# Fitting a minibinder to a PucR family regulator

A phenylalanine sits on a helix of our target, a PucR family transcriptional regulator from Thermomonosporaceae. It shares the binding site with other nonpolar side chains, a proline-containing loop and several arginines. Here we follow a 94-residue minibinder as its sequence changes against this surface.

Target sequence: MQPELDQFLADRIDEITAEVTGEIAARVPVYAHLRATEILNVVRDALAVYAGACEASAVLPVFRALGAGEACAGQDVRHLESALRTGARVLVRRTASAAARLYPPTAEYITVMETAFIAEGELVGAAVDGHRRAMRPAVASRLSSLLSGN

Starting binder: SSSSSDRLVAFFFFSKLLIEYLIYLEILLSSGLSDEEKRFRAIEAAEQLIAIAEVMRLYFRRRGESEEDREMEEIAEKLIKIFKKLLEKLEKSS

Folding the sequences together gives this model.
């Protein structure tokens, strides 16, 4: 558990989210109009997992729902995956830089970075899986009803 | 010493991650996937290799205690350049 790392990242959440938003908009043109407010909570959840303050399993449903929502909006899964990995690279870099300021360069620092790289794969995978499941005809119909407030 | 042990743990960690993605690229190139899918996945792997090498550079720069640490930092810098060139080639092919 890395309480100092979690707090350090949380204190900078607006700045980090703006950087993620900017990088996604620059690299993935279909997301050029993405707003930081739309992804703030997702970024916060991801950083909490990277810092070890939250288990990845606790936020997988959030990422699955993100993916399902993008599928229902008609977004190509490859554009979604590219956006998620672009954002994740920013978050891993921010986590590595924060950890380098807070901790000596020991095996414990490597454990922090191992957690972040594993979490990246799990969270992106959950979103892609949520997208895939929502593209199945029966599931897409049920999700459309739920998302429209029925 | 514990400092030497930490360097070894870090070396194996970064080496393992880099090798796994390089093996993934080899498997991808010999797969039956379409050229478009291969390109998409190769670009993502190149981006990941760059990210790993950048964290490696940061770690060994932060250590900065010995010639071995500086040598590892320099290796990471070379890897970053190599992987960025790979990424540029992949992004130019359409």
């Amino acid at each position: 558990m890395q309480p100092e790392l979690d707090q350090f990242l949380a204190d900078r959440i607006d700045e980090i989210t703006a950087e993620v938003t900017g990088e996604i908009a620059a690299r993935v043109p279909v997301y050029a109009h993405l707003r930081a407010t739309e992804i703030l909570n997702v970024v916060r959840d991801a950083l909490a997992v990277y810092a070890g303050a939250c288990e990845a399993s606790a936020v997988l449903p959030v990422f699955r729902a993100l993916g399902a929502g993008e599928a229902c909006a008609g977004q190509d899964v490859r554009h979604l995956e590219s956006a998620l990995r672009t954002g994740a690279r920013v978050l891993v870099r921010r986590t590595a830089s924060a950890a380098a300021r807070l901790y000596p360069p020991t095996a414990e620092y490597i454990t922090v970075m191992e957690t972040a790289f594993i979490a990246e794969g799990e969270l992106v995978g959950a979103a892609v899986d949520g997208h895939r499941r929502a593209m199945r005809p029966a599931v897409a119909s049920r999700l459309s009803s739920l998302l429209s407030g029925n | 010493s514990s400092s030497s042990s930490d360097r070894l743990v870090a070396f194996f960690f970064f080496s393992k991650l880099l090798i796994e993605y390089l093996i993934y690229l080899e498997i991808l190139l010999s797969s039956g996937l379409s050229d478009e899918e291969k390109r998409f996945r190769a670009i993502e792997a190149a981006e990941q290799l760059i990210a790993i090498a950048e964290v490696m550079r940061l770690y060994f720069r932060r250590r900065g205690e010995s010639e071995e640490d500086r040598e590892m930092e320099e290796i990471a810098e070379k890897l970053i350049k190599i992987f960025k060139k790979l990424l540029e080639k992949l992004e130019k092919s359409s």

All structures and effects on binding are a prediction model's presumably reasonable guesses, and none has been measured. Substitutions are always in the binder, and each mutant is made from, and compared with, the best design so far, called the template.

## 1. F14L and R62A

Binder Phe14 rests on target Ile110, while binder Arg62 meets target Pro105 and hydrogen-bonds to the Ala100 backbone. Are F14L and R62A harmful or helpful to the complex?

Very harmful, the prediction says. No reliable binding pose emerges, perhaps because both side chains lose reach, and the template stays.

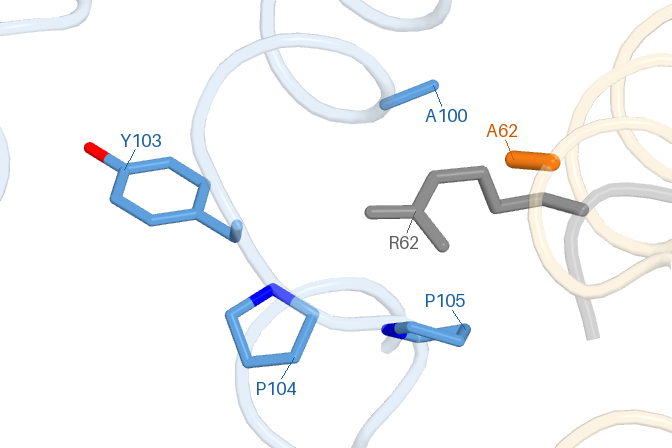
R62A beside target Ala100 and Pro105, with the old side chain gray, the new one orange and target residues blue. These views use one predicted model apiece and draw its polar contacts as dashes; only those that persist from model to model count as bonds in the text.

## 2. F13L and E44R

Binder Phe13 nestles among target Ile110, Met113, Glu114 and Phe117, and binder Glu44 lies against target Arg85. With F13L and E44R, would the binder hold on more firmly?

No, a far weaker hold is predicted, and the binder cannot be placed with confidence. Losing the ring or bringing positive charge toward the target's arginines could be responsible.

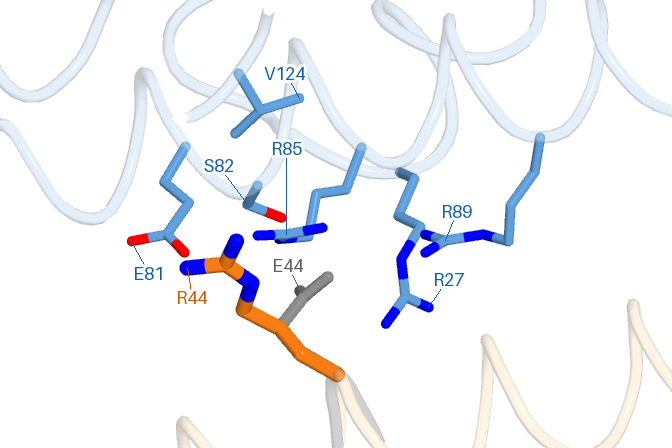
E44R, overlaid on the template's pose, near target Arg85 and Arg89.

## 3. A10K and A51Q

Binder Ala10 and Ala51 touch target Ile110 and Arg89, respectively. Would A10K with A51Q leave this design worse at binding the target, or better?

Far worse, as modelled, with no dependable pose. One or both positions may lack room for a long side chain.

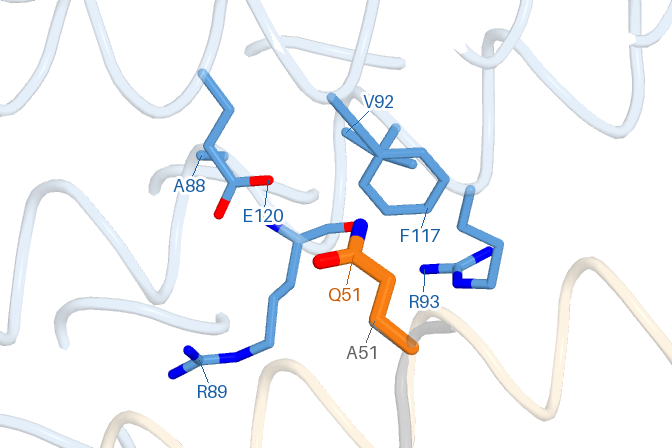
A51Q, overlaid on the template's pose, near target Arg89, Val92 and Phe117.

## 4. V9I and Y59F

Binder Val9 grazes target Ala107. Binder Tyr59 contacts target Pro105, Tyr109 and Ile110, and hydrogen-bonds to the proline's backbone. Should V9I with Y59F count as a gain-of-binding mutant?

Yes, it gains predicted binding and becomes the template. Ile9 settles against target Ala107, while Phe59 gives up the hydrogen bond but adds target Thr106 to its neighbors. Closer nonpolar packing at either position may explain the gain.

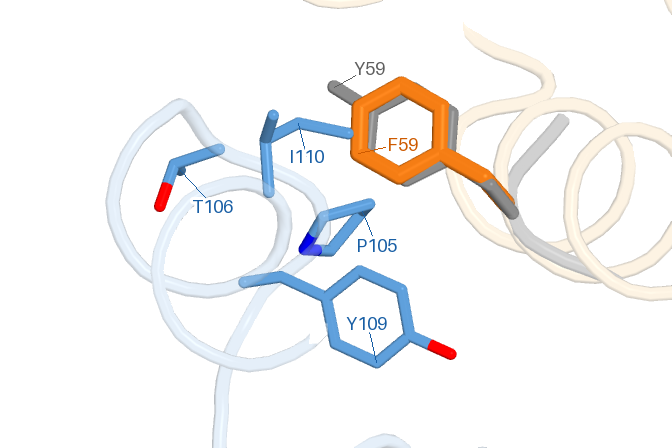
Y59F among target Pro105, Thr106, Tyr109 and Ile110.

## 5. E36D and R41H

Binder Glu36 forms a salt bridge with target Arg78. Binder Arg41 pairs with target Glu81 but also lies near target Arg132. Do E36D and R41H improve on the template?

Yes, computed binding improves, and both are carried forward. Asp36 keeps its bridge, and His41 only brushes target Glu81. Binder Glu44 gains a bridge to target Arg89, while binder Glu37 loses one to target Arg78. Relief of repulsion near target Arg132 may contribute.

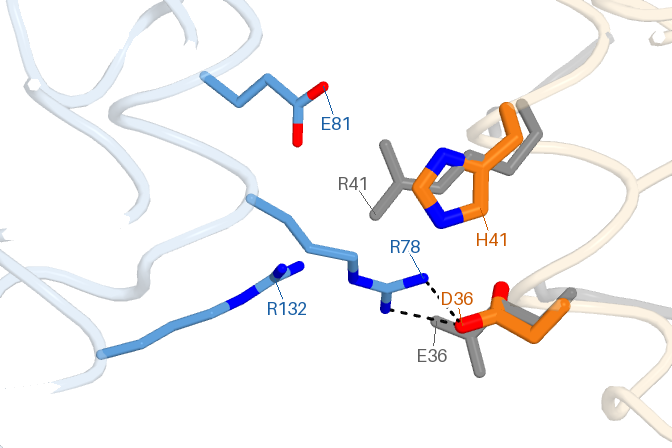
R41H and E36D with target Arg78, Glu81 and Arg132.

## 6. D36E and M56F

Binder Asp36 pairs with target Arg78, whereas binder Met56 has no lasting contact with the target. Do D36E and M56F help or harm the complex?

They harm it greatly in the model. Neither new residue engages the target steadily. Since glutamate formed the bridge in earlier templates, Phe56 may be disturbing the binder's own packing, but the contacts leave this unresolved.

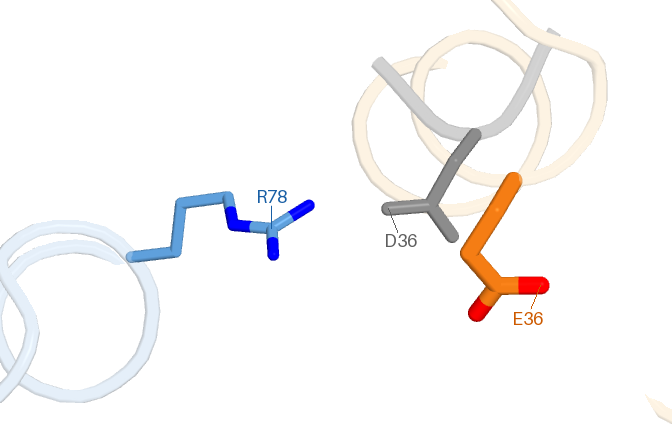
D36E with target Arg78.

## 7. H41Y and E47L

Binder His41 skims target Glu81. Binder Glu47 lies along target Arg27 and Arg89, forming a salt bridge with the former. Would H41Y and E47L give a firmer hold?

Yes, a firmer hold is predicted, and this mutant becomes the template. Leu47 touches both arginines, and Tyr41 grazes target Arg78 and Glu81. Binder Phe40, Ala51 and Val55 also gain contacts. Arginine has a hydrocarbon stem, which may suit leucine, although the two substitutions cannot be separated.

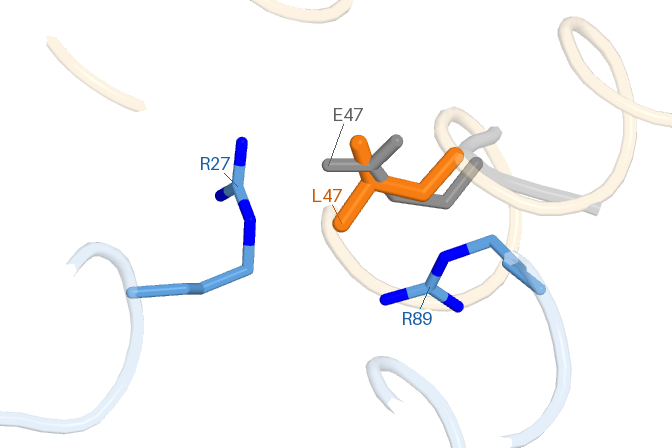
E47L beside target Arg27 and Arg89.

## 8. Y41W and L47I

Binder Tyr41 lightly touches target Arg78 and Glu81, and binder Leu47 leans on target Arg27 and Arg89. Hypothetically, would a mutant carrying Y41W and L47I be worse at binding the target, or better?

Much worse, by prediction. Trp41 presses on target Glu81 and Ile47 retains both arginines, but the binder shifts, and its Asp6 and Ile9 leave target Thr106 and Ala107. The larger ring or isoleucine's branch near the backbone may force this move.

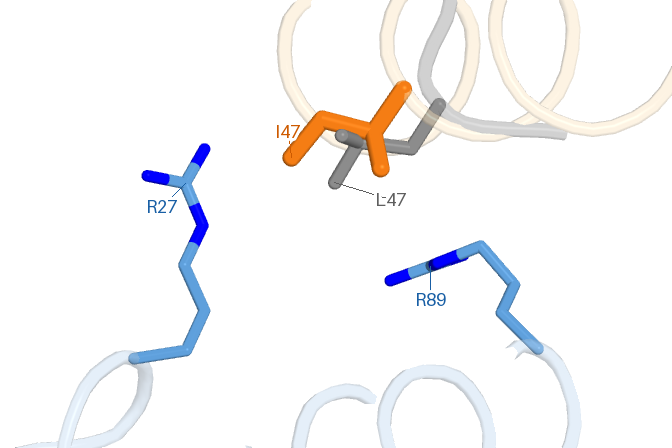
L47I beside target Arg27 and Arg89.

## 9. E44D and L47F

Binder Glu44 hydrogen-bonds to target Ser82, touches Arg85 and pairs with Arg89. Binder Leu47 meets target Arg27 and Arg89. Is E44D with L47F a gain-of-binding mutant?

No, it loses much predicted binding. Asp44 bridges to target Arg85 and Arg89 but lets go of Ser82, while Phe47 keeps leucine's neighbors. Aspartate may be too short, or the ring too bulky.

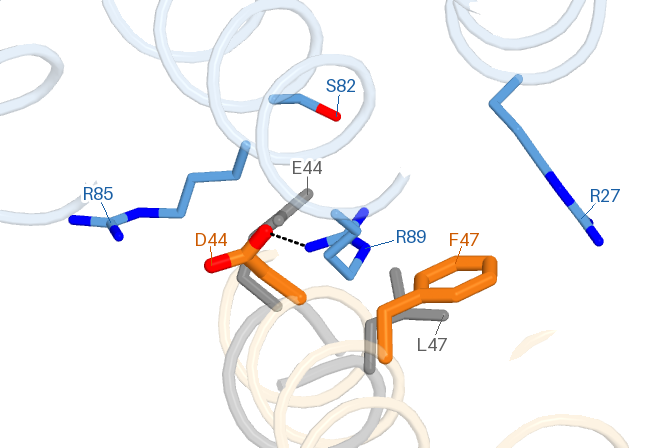
E44D and L47F with target Arg27, Ser82, Arg85 and Arg89.

## 10. D6S and R62Q

Binder Asp6 touches target Thr106 and hydrogen-bonds to the Ala107 backbone. Binder Arg62 bonds to the backbone of target Ala100 and Tyr103. Compared with the template, do D6S and R62Q improve binding?

No, modelled binding declines. Ser6 still meets target Thr106, and Gln62 target Ala100, but those hydrogen bonds vanish, probably loosening the hold on the loop.

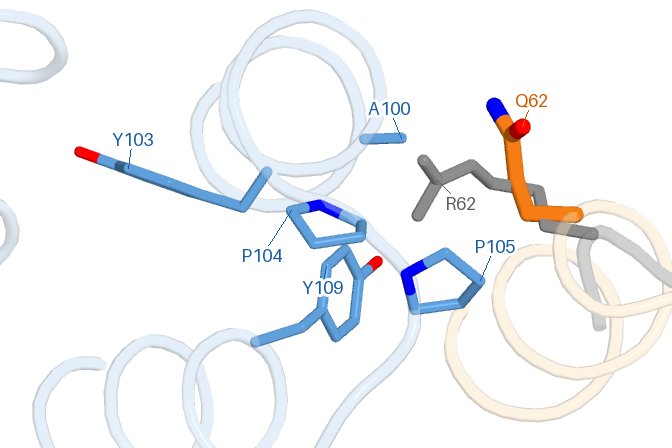
R62Q near target Ala100, Tyr103 and Pro105.

## 11. F13V and D36W

Binder Phe13 spans target Ile110, Met113, Glu114 and Phe117, while binder Asp36 pairs with target Arg78. Are F13V and D36W helpful or harmful?

They are predicted to be very harmful. Val13 falls short of target Met113 and Phe117, and Trp36 touches target Arg78 without a complementary charge. Either loss could matter.

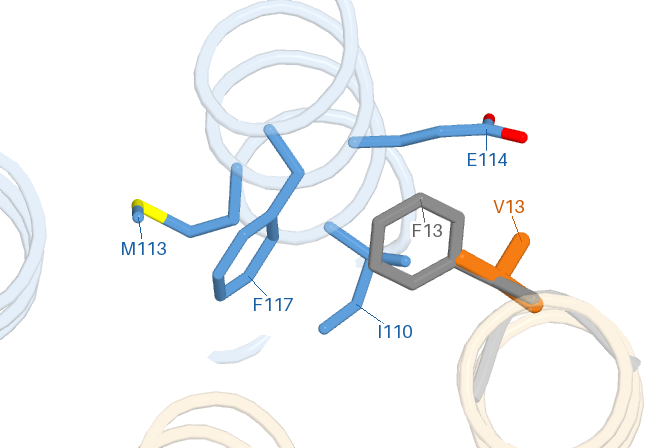
F13V with target Ile110, Met113, Glu114 and Phe117.

## 12. L58F and F59Y

Binder Leu58 rests on target Ala96, and binder Phe59 on target Pro105, Thr106, Tyr109 and Ile110. Given L58F and F59Y, would the binder grip more firmly?

No, less firmly, as computed. Phe58 additionally reaches target Ala100, while Tyr59 regains the bond to target Pro105 and loses Thr106. Together with mutant 4, this suggests the hydroxyl is unhelpful, though neither comparison isolates it.

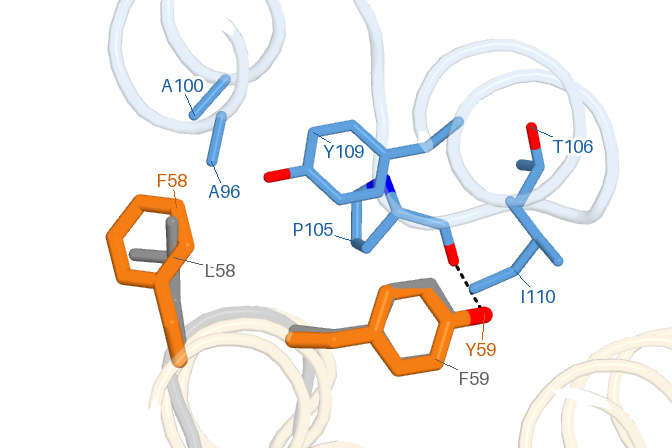
F59Y and L58F with target Ala96, Ala100, Pro105 and Thr106.

## 13. F13Y and R63N

Binder Phe13 covers the patch that includes target Phe117, and binder Arg63 hydrogen-bonds to the backbone of target Pro105. Would F13Y with R63N bind worse or better?

Far worse, the model suggests. Tyr13 bonds to the backbone of target Met113 and Glu114 but leaves Phe117. Asn63 touches target Pro105 without the hydrogen bond. That loss, or a hydroxyl in a largely nonpolar patch, may be costly.

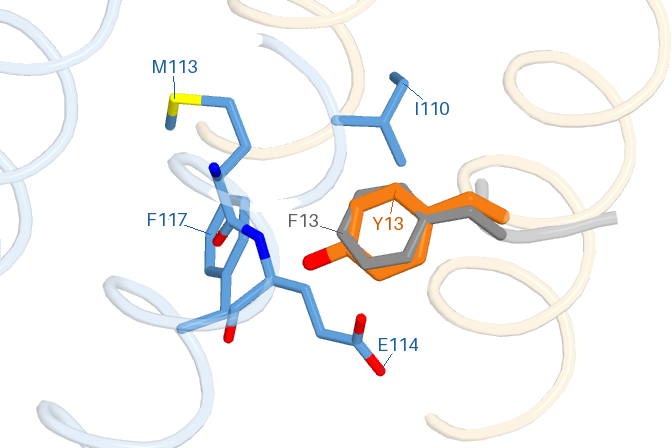
F13Y with target Ile110, Met113, Glu114 and Phe117.

## 14. F13Q and E91I

Binder Phe13 occupies that same patch, and binder Glu91 forms a salt bridge with target Arg27. Should F13Q with E91I be considered a gain-of-binding mutant?

No, predicted binding falls sharply, and no trustworthy pose remains. Glutamine probably replaces the ring poorly, and isoleucine cannot form a salt bridge.

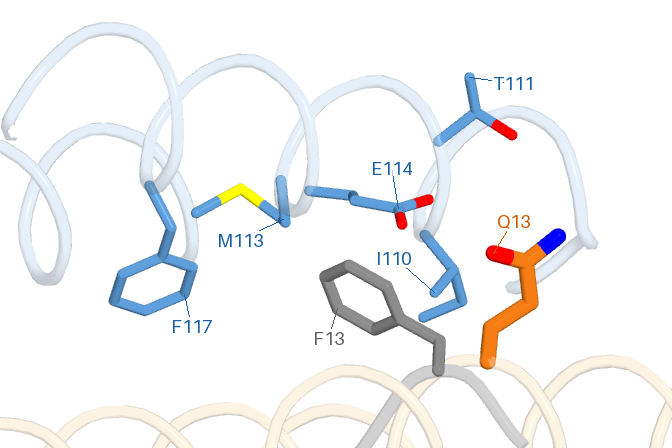
F13Q with target Ile110, Met113 and Phe117.

## 15. Q48W and R63W

Binder Gln48 hydrogen-bonds to target Glu120, and binder Arg63 to the backbone of target Pro105. Does the mutant with Q48W and R63W bind better than the template?

No, expected binding declines. Trp48 spreads over target Arg89, Val92, Phe117 and Glu120, while Trp63 bonds to the target's Ala100 backbone and meets both loop prolines. However, the binder moves and releases target Ala107, so the added bulk may displace useful contacts.

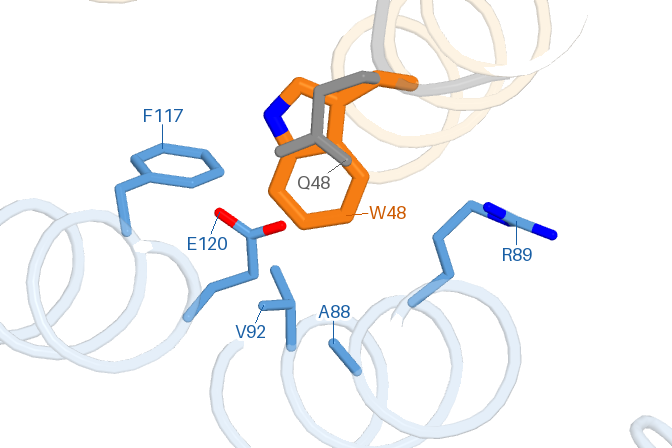
Q48W among target Arg89, Val92, Phe117 and Glu120.

## What this target wants

The best design is mutant 7, which carries V9I, E36D, R41Y, E47L and Y59F relative to the start and is predicted to bind far better.

Final binder: SSSSSDRLIAFFFFSKLLIEYLIYLEILLSSGLSDDEKRFYAIEAALQLIAIAEVMRLFFRRRGESEEDREMEEIAEKLIKIFKKLLEKLEKSS

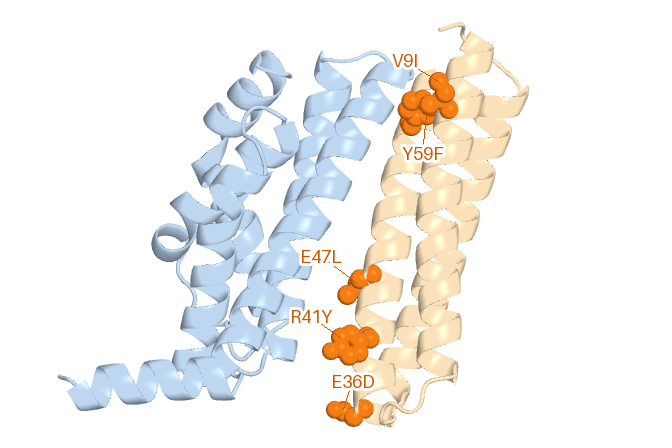
The final complex, with the target pale blue, the binder pale orange and side chains that differ from the start as orange spheres.

Because substitutions come in pairs, preferences at single positions are inferences. The predictions favor a nonpolar center, with binder Phe13, Phe14, Leu17, Ile52 and Val55 covering target Ile110, Met113 and Phe117, and small alanines at binder positions 10 and 51. Every mutant that replaces Phe13 fares far worse.

Around the target's loop, they favor binder Ile9 and Phe59 for packing, with Asp6, Arg62 and Arg63 bonding to the target's backbone. Facing the target's arginines, they favor a mixture on the binder: acidic Asp36, Glu44 and Glu91, and nonpolar Leu47. Histidine or tyrosine appears to suit binder position 41.

The predictions argue against shortening the side chains that bond to the loop, adding positive charge near the arginines, and introducing bulky rings that win local contacts while the binder shifts out of place.